Nanobody substitutions against small ribosomal subunit protein uS19

Target, uS19: MGRSSKKGPYIDPKLKKKIDELNRTGERRVIRTWARDCTIFPEMVGHTIAVHDGRRHVPIYITEQMVGHKLGEFAPTRTYRGHGKDAERTTRRR

Starting nanobody, numbered sequentially along the chain: QVQLVESGGGLVQAGASLRLSCAASGSSSGITIVRMGWYRQAPGKQRELVAAIYSRLDYTNYADSVKGRFTISRDRAKNMVYLQMNSLKPEDTAVYYCNFRYSYGGIGFQSWGQGTQVTVSS

The two are predicted to dock like this:
Amino acid sequence: MGRSSKKGPYIDPKLKKKIDELNRTGERRVIRTWARDCTIFPEMVGHTIAVHDGRRHVPIYITEQMVGHKLGEFAPTRTYRGHGKDAERTTRRR
Amino acid sequence: QVQLVESGGGLVQAGASLRLSCAASGSSSGITIVRMGWYRQAPGKQRELVAAIYSRLDYTNYADSVKGRFTISRDRAKNMVYLQMNSLKPEDTAVYYCNFRYSYGGIGFQSWGQGTQVTVSS
Repeated sequence: MGRSSKKGPYIDPKLKKKIDELNRTGERRVIRTWARDCTIFPEMVGHTIAVHDGRRHVPIYITEQMVGHKLGEFAPTRTYRGHGKDAERTTRRR
Repeated sequence: QVQLVESGGGLVQAGASLRLSCAASGSSSGITIVRMGWYRQAPGKQRELVAAIYSRLDYTNYADSVKGRFTISRDRAKNMVYLQMNSLKPEDTAVYYCNFRYSYGGIGFQSWGQGTQVTVSS
């Protein structure tokens, strides 16, 4: 049997293809993505990736320290910040 | 702003070796270099990646066509990057460009050298 997605961290194929193409040609553009669960891999370093937070794409410059983390960690969605219980105010999705 | 100057190109016979060098200058204490690489462009073709090295990770990446023949390396003290090119083939004929990716003030930038010609005759 060949490979499966369980052999390593999740890598979004569409995003990887865009990163590989830009790295191959040396072109740099801000890359928009919804793939918040994509693991940051080394070839992403030095790119600016705009990650959707539920409302808009937030540009994130990828550094070497971020490798291994997920893109969504750097574009948090809005959540209620009360005492950790149900809040009297509405929790909003971002 | 980072300025890059390549050297080491020339005309050689197939099977020969060359070593390209790239010197970075004009950097300030606020600049963090994150990726260094070599690209090449043959006449009538798109520019393509040859080799890249990531500054902190020490991770390297090579085009399939050069694996086992070319080696990228760096001198961290001198802000130099090198490309050792062994077993050269006529297909390696191109202008070779140095490329640095860096950050300044949390914003990403890149710089290109002017290029150095490599010509490999059969």

All structures and binding outcomes here are computed predictions, not measurements.

1. If S55G/G108D were made in the starting nanobody, would binding suffer? Result: Yes, predicted binding falls sharply. S55 in CDR2 and G108 in CDR3 make backbone hydrogen bonds to target E64 and R28, respectively, but the variant has no reliable placement. Glycine may loosen one loop while aspartate crowds the other. The starting design remains the current lead, which each round builds on until a variant beats it.

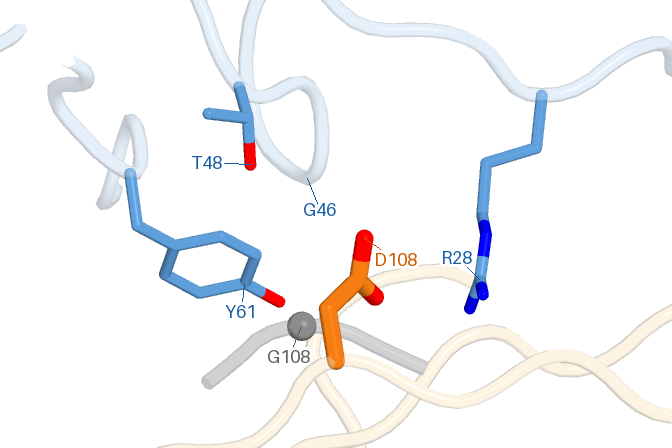
G108D near target R28, G46 and Y61, with the old side chain gray, the new one orange and target residues blue. The close-ups each come from a single predicted structure, whose polar contacts are dashed; a bond that most other predictions lack is treated as absent in the text.

2. Is R56Y/Y59H/F109I a good idea or a bad idea for binding? Result: A good idea; predicted affinity rises. In CDR2, R56 lies against target E64 and Q65. Y56 keeps the backbone hydrogen bond to E64 and rests against P42, E64 and V67, a partly nonpolar patch that plausibly suits a ring. H59 preserves tyrosine's contact with target P42 and hydrogen bond to E43, while CDR3 position 109 still only grazes target R28. Binder S55 loses its backbone bond, and L57 its contact with target P42. All three substitutions enter the current lead.

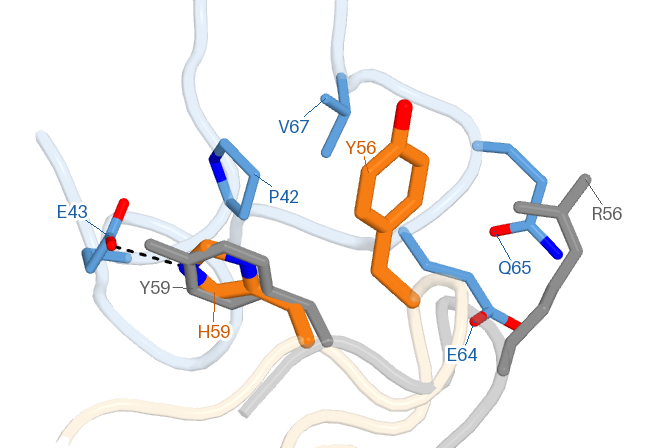
R56Y and Y59H beside target P42, E43, E64 and V67.

3. Does Y102F/G108I improve or worsen binding? Result: It greatly worsens predicted binding, leaving no dependable pose. In CDR3, Y102 only brushes target Y61, while G108 bonds to target R28 through its backbone. Branched isoleucine may fit that spot poorly, though the lost tyrosine hydroxyl could also matter.

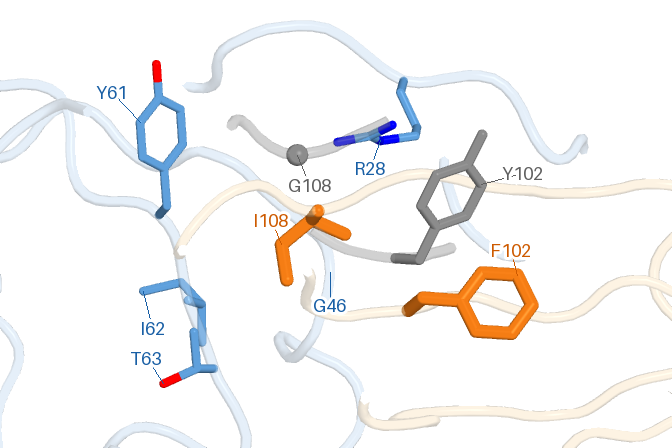
G108I and Y102F near target R28, G46 and Y61.

4. Does R101L/G108P help or hurt? Result: It helps predicted binding. In CDR3, R101 hydrogen-bonds to target N23 and H47 and touches G46; L101 instead leans on target R28. P108 gives up the backbone bond to R28 and meets target Y61, which binder S103 no longer rests against. Nonpolar contact and a stiffer loop may outweigh the lost bonds. Both substitutions join the current lead.

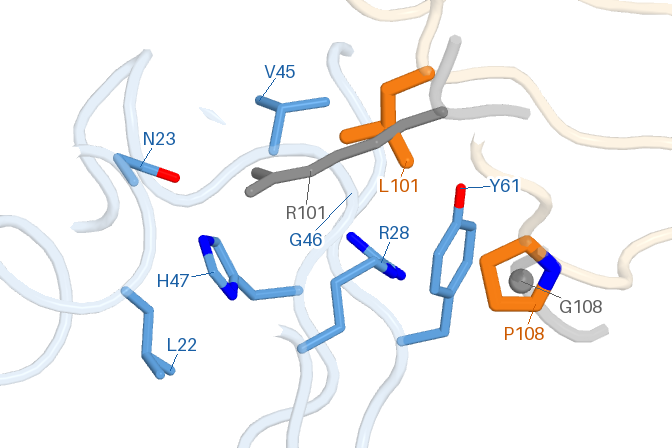
R101L and G108P among target N23, R28, H47 and Y61.

5. If Y54F/L101S were made, would binding suffer? Result: Yes, severely, in the model. In CDR2, F54 retains tyrosine's contact with target E43 and adds P42, and binder S103 returns to target Y61. However, little S101 has no lasting partner, and both it and binder Q110 lose contact with target R28. Uncovering R28 is a plausible cost.

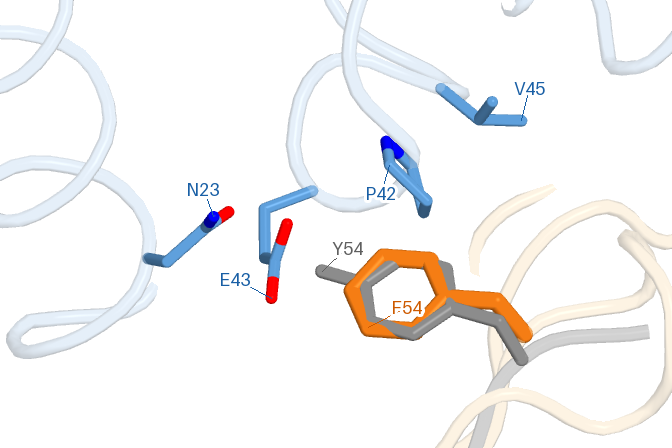
Y54F near target P42, E43 and V45.

6. Is Y56K/H59Y/L101R a good idea or a bad one? Result: A bad one; predicted affinity drops steeply and the nanobody docks differently. K56 leaves the target's P42/E64/V67 patch for G68 and H69. Y59 keeps histidine's partners and adds target F41, while R101 abandons target R28 for a salt bridge with E64. The added positive charges may favor this rearrangement.

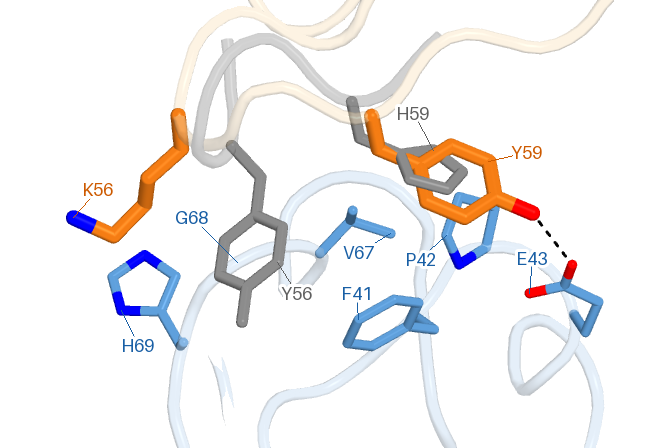
Y56K and H59Y, superimposed, near target F41, P42, E43, G68 and H69.

7. Does Y56I/Q110K improve or worsen binding? Result: It is predicted to worsen it greatly, and placement becomes uncertain. Isoleucine removes the ring lying over target P42 and V67. In CDR3, Q110 hydrogen-bonds to the target's G26 backbone and lies along R28, whose positive charge might repel lysine.

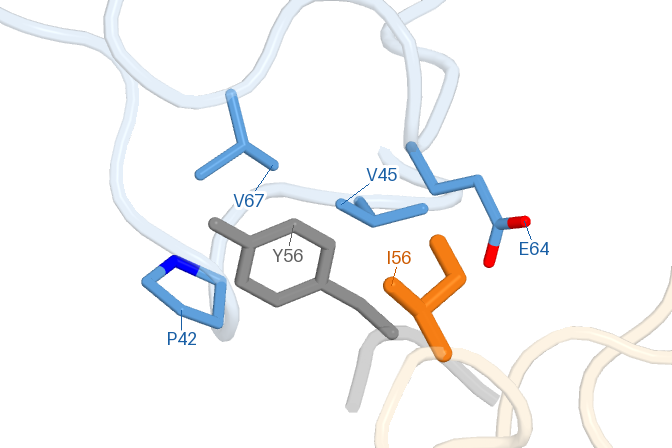
Y56I overlaid on the earlier complex near target P42, E64 and V67.

8. Does R35Y/Y56W help or hurt? Result: It hurts badly in the prediction, with no trustworthy pose. Tyrosine replaces the CDR1 arginine that hydrogen-bonds to target N23. Tryptophan keeps position 56 aromatic but may be too large for the patch at target P42 and V67.

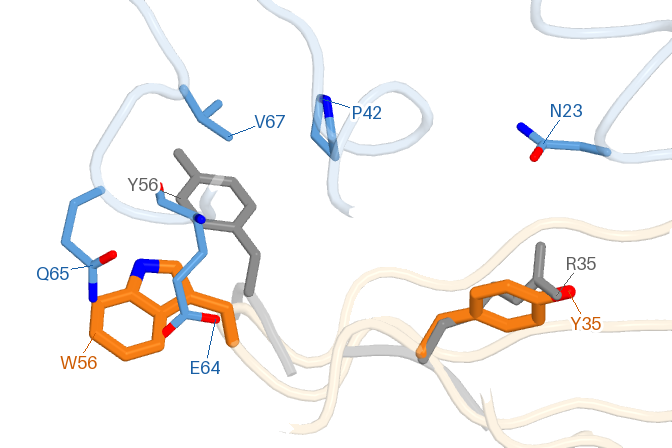
Y56W and R35Y overlaid on the earlier complex near target N23, P42, E64 and V67.

9. If Y56R/S103L were made, would binding suffer? Result: Yes, a large loss is predicted, and the model cannot settle on a pose. Position 56 trades its ring against target P42 and V67 for the original arginine. Leucine adds bulk in CDR3 where serine just skims target Y61. Either could be responsible.

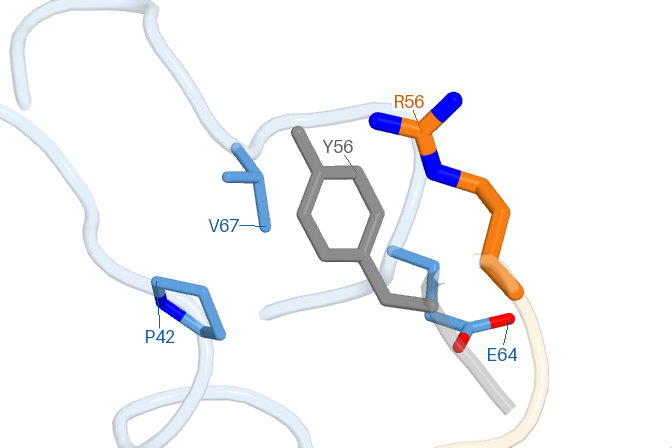
Y56R near target P42, E64 and V67.

10. Is V34W/Y54H a good idea or a bad one? Result: A bad one; computed binding falls far, with no convincing placement. V34 in CDR1 sits against target V45, where tryptophan may not fit. Histidine also shrinks the ring that meets target E43.

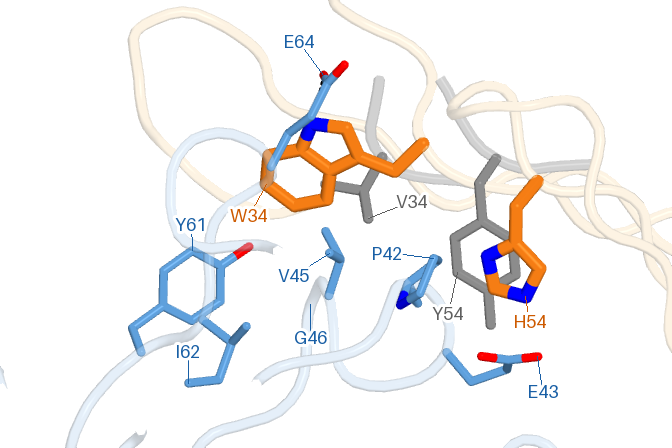
V34W and Y54H near target P42, E43 and V45.

11. Does Y54L/L101I/P108S improve or worsen binding? Result: It worsens predicted binding substantially. L54 exchanges target E43 for P42, V45 and E64. I101 still meets target R28, and S108 hydrogen-bonds to R28 while staying against target Y61. Nearby, binder L57 gains a backbone bond to target E64, but S55 loses its bond there, and Y56 slips from target P42 and V67 toward Q65. That CDR2 shift may outweigh the new contacts.

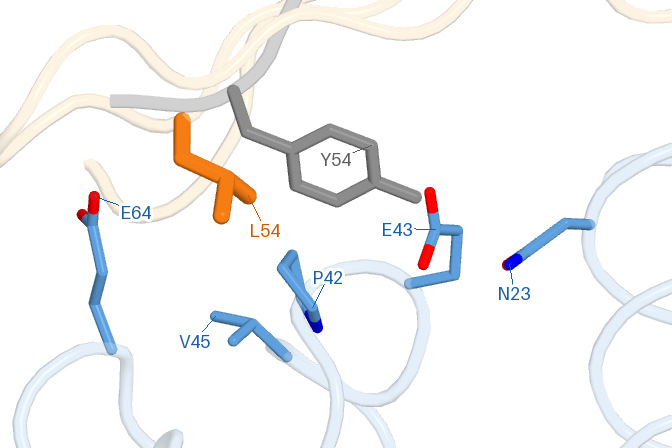
Y54L among target P42, E43, V45 and E64.

12. Does R35Y/S55D/L101R help or hurt? Result: It hurts considerably in the model, and the pose changes. Y35 gives up the bond to target N23 and lies on V67 and G68. D55 loses its bond to target E64, which may repel it, and only grazes P9. R101 leaves target R28 to form a salt bridge with E64 and bond to the nearby backbone. Even a well-connected arginine can belong to a poorer arrangement.

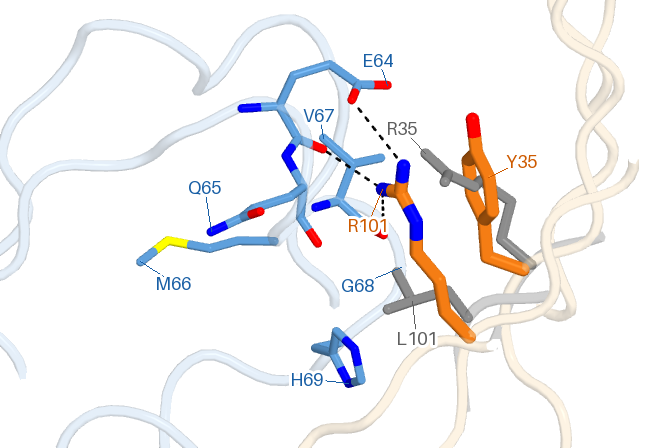
L101R and R35Y, superimposed, near target E64, Q65, V67 and G68.

13. If Y56R/L101R were made, would binding suffer? Result: Yes, predicted binding drops heavily. R56 keeps its backbone bond to target E64 but loses P42 and V67. R101 regains its hydrogen bonds to target N23 and H47 but leaves R28. Binder Y54 picks up target V45, and binder N61 bonds to target E43, without compensating. This double reversion suggests that Y56, L101 or both contribute to the earlier gains.

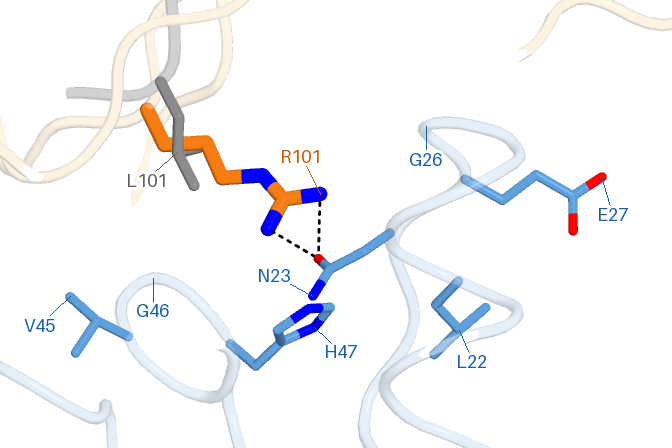
L101R near target N23, G46 and H47.

14. Is H59Y/L101R/P108L a good idea or a bad one? Result: A bad one; expected affinity is much lower and the pose unresolved. Position 59, facing target P42 and E43, reverts to tyrosine. CDR3 loses both the leucine against target R28 and the rigid proline against target Y61, which may undo the loop's fit.

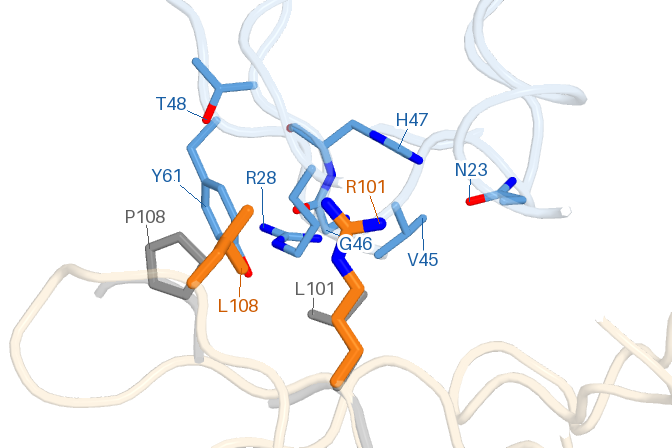
L101R and P108L overlaid on the earlier complex near target R28, G46 and Y61.

15. Does S55H/S103N improve or worsen binding? Result: It improves predicted binding. H55 keeps serine's hydrogen bond to target E64 and also rests its ring against that residue. Where S103 hardly reaches target Y61, N103 lies against it and forms a hydrogen bond. Longer polar side chains seem to bridge these gaps better. Both pass into the current lead.

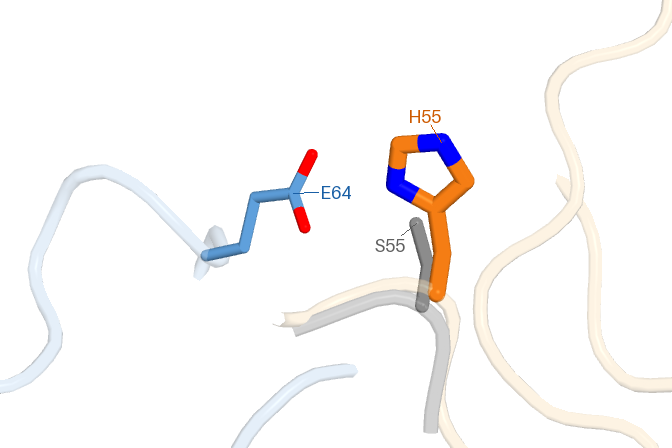
S55H beside target E64.

16. Does Y54D/N61S help or hurt? Result: It hurts predicted binding severely, and no clear pose emerges. Binder Y54 and N61, both in CDR2, touch target E43. Aspartate would bring a like charge near that glutamate, and serine may be too short to reach it.

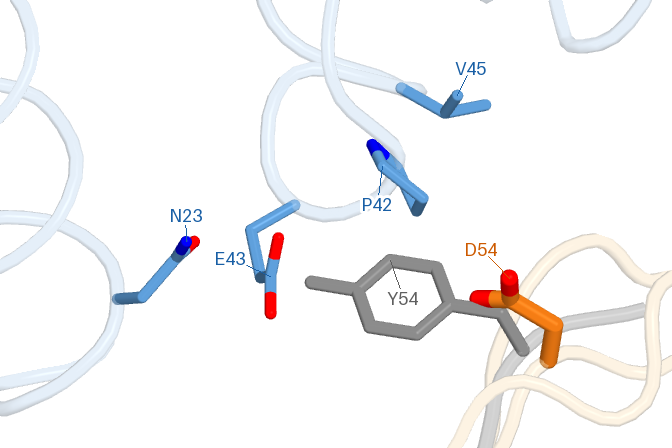
Y54D overlaid on the earlier complex near target P42, E43 and V45.

17. If Y56R/H59Y/L101R were made, would binding suffer? Result: Yes, by a wide margin in the model, with an altered pose. R56 moves from the target's P42/E64/V67 patch to bond with H69, and Y59 adds target F41. R101 swaps target R28 and G46 for a salt bridge with E64. This echoes round 6, although the starting design holds the original pose with these same residues, so context evidently matters.

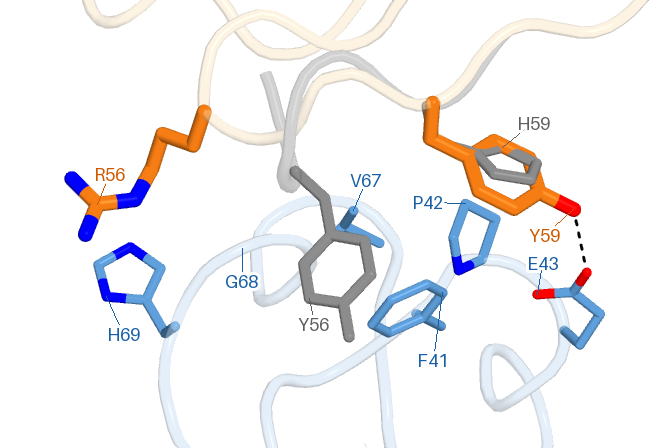
Y56R and H59Y, superimposed, near target F41, P42, E43 and H69.

18. Is R35Y/L101F/N103F a good idea or a bad one? Result: A bad one; predicted affinity plunges and the placement is unreliable. The side chains that hydrogen-bond to target N23 and Y61 are replaced, as is the leucine against target R28 and G46. Three new aromatic rings may overcrowd this surface.

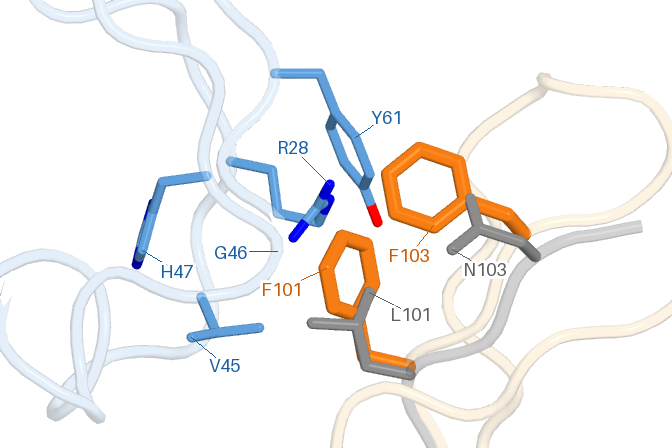
L101F and N103F overlaid on the earlier complex near target R28, G46 and Y61.

19. Does H55N/N103I improve or worsen binding? Result: It worsens predicted binding. N55 still hydrogen-bonds to target E64 but lacks histidine's wider contact. I103 still lies against target Y61, but its side chain cannot hydrogen-bond. Binder L101 also loses contact with target R28. Positions 55 and 103 appear to do best when combining a bond with a close fit, though their effects are not separated.

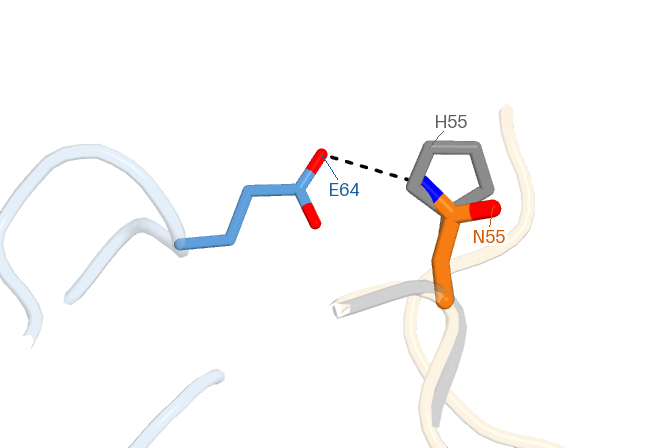
H55N beside target E64.

The best design overall comes from round 15 and carries S55H/R56Y/Y59H/R101L/S103N/G108P/F109I. It is predicted to bind far better than the start, through a confidently modelled interface.

Final nanobody: QVQLVESGGGLVQAGASLRLSCAASGSSSGITIVRMGWYRQAPGKQRELVAAIYHYLDHTNYADSVKGRFTISRDRAKNMVYLQMNSLKPEDTAVYYCNFLYNYGGIPIQSWGQGTQVTVSS

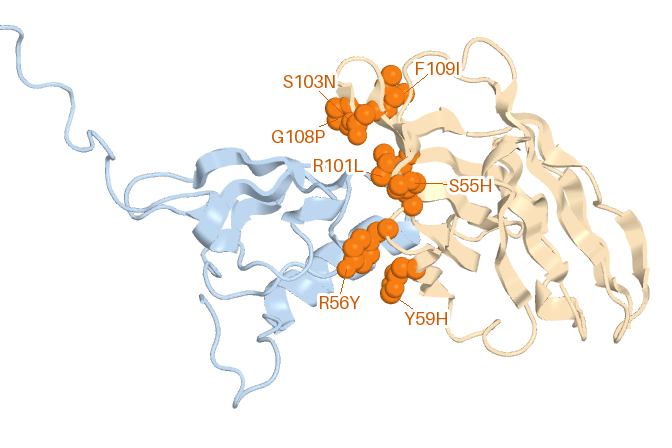
The final complex, with the target pale blue, the nanobody pale orange and the side chains that differ from the start as orange spheres.

What do the predictions favor against uS19? Substitutions always come in groups here, so preferences at single positions are inferences. In CDR2, they favor rings that can also hydrogen-bond: Y54 against target E43, H55 bonded to E64, Y56 over P42 and V67, and H59 bonded to E43. In CDR3, they favor medium-sized, nonpolar L101 against target R28 and G46, with polar N103 and rigid P108 at target Y61.

Around these, the best model retains small V34 against target V45, R35 bonded to target N23, and Q110 bonded to the target's G26 backbone. Framework residues Y39, L49 and W112 cover the target's N23 to G26 stretch, although no round tests them.

The predictions disfavor bringing positive charge back to binder positions 56 and 101, placing acids at 54 or 55 near the target's glutamates, and adding bulky rings at 34, 35, 101 or 103. They also disfavor new hydrogen bonds or salt bridges that come at the expense of the fit against target P42, V67 and R28.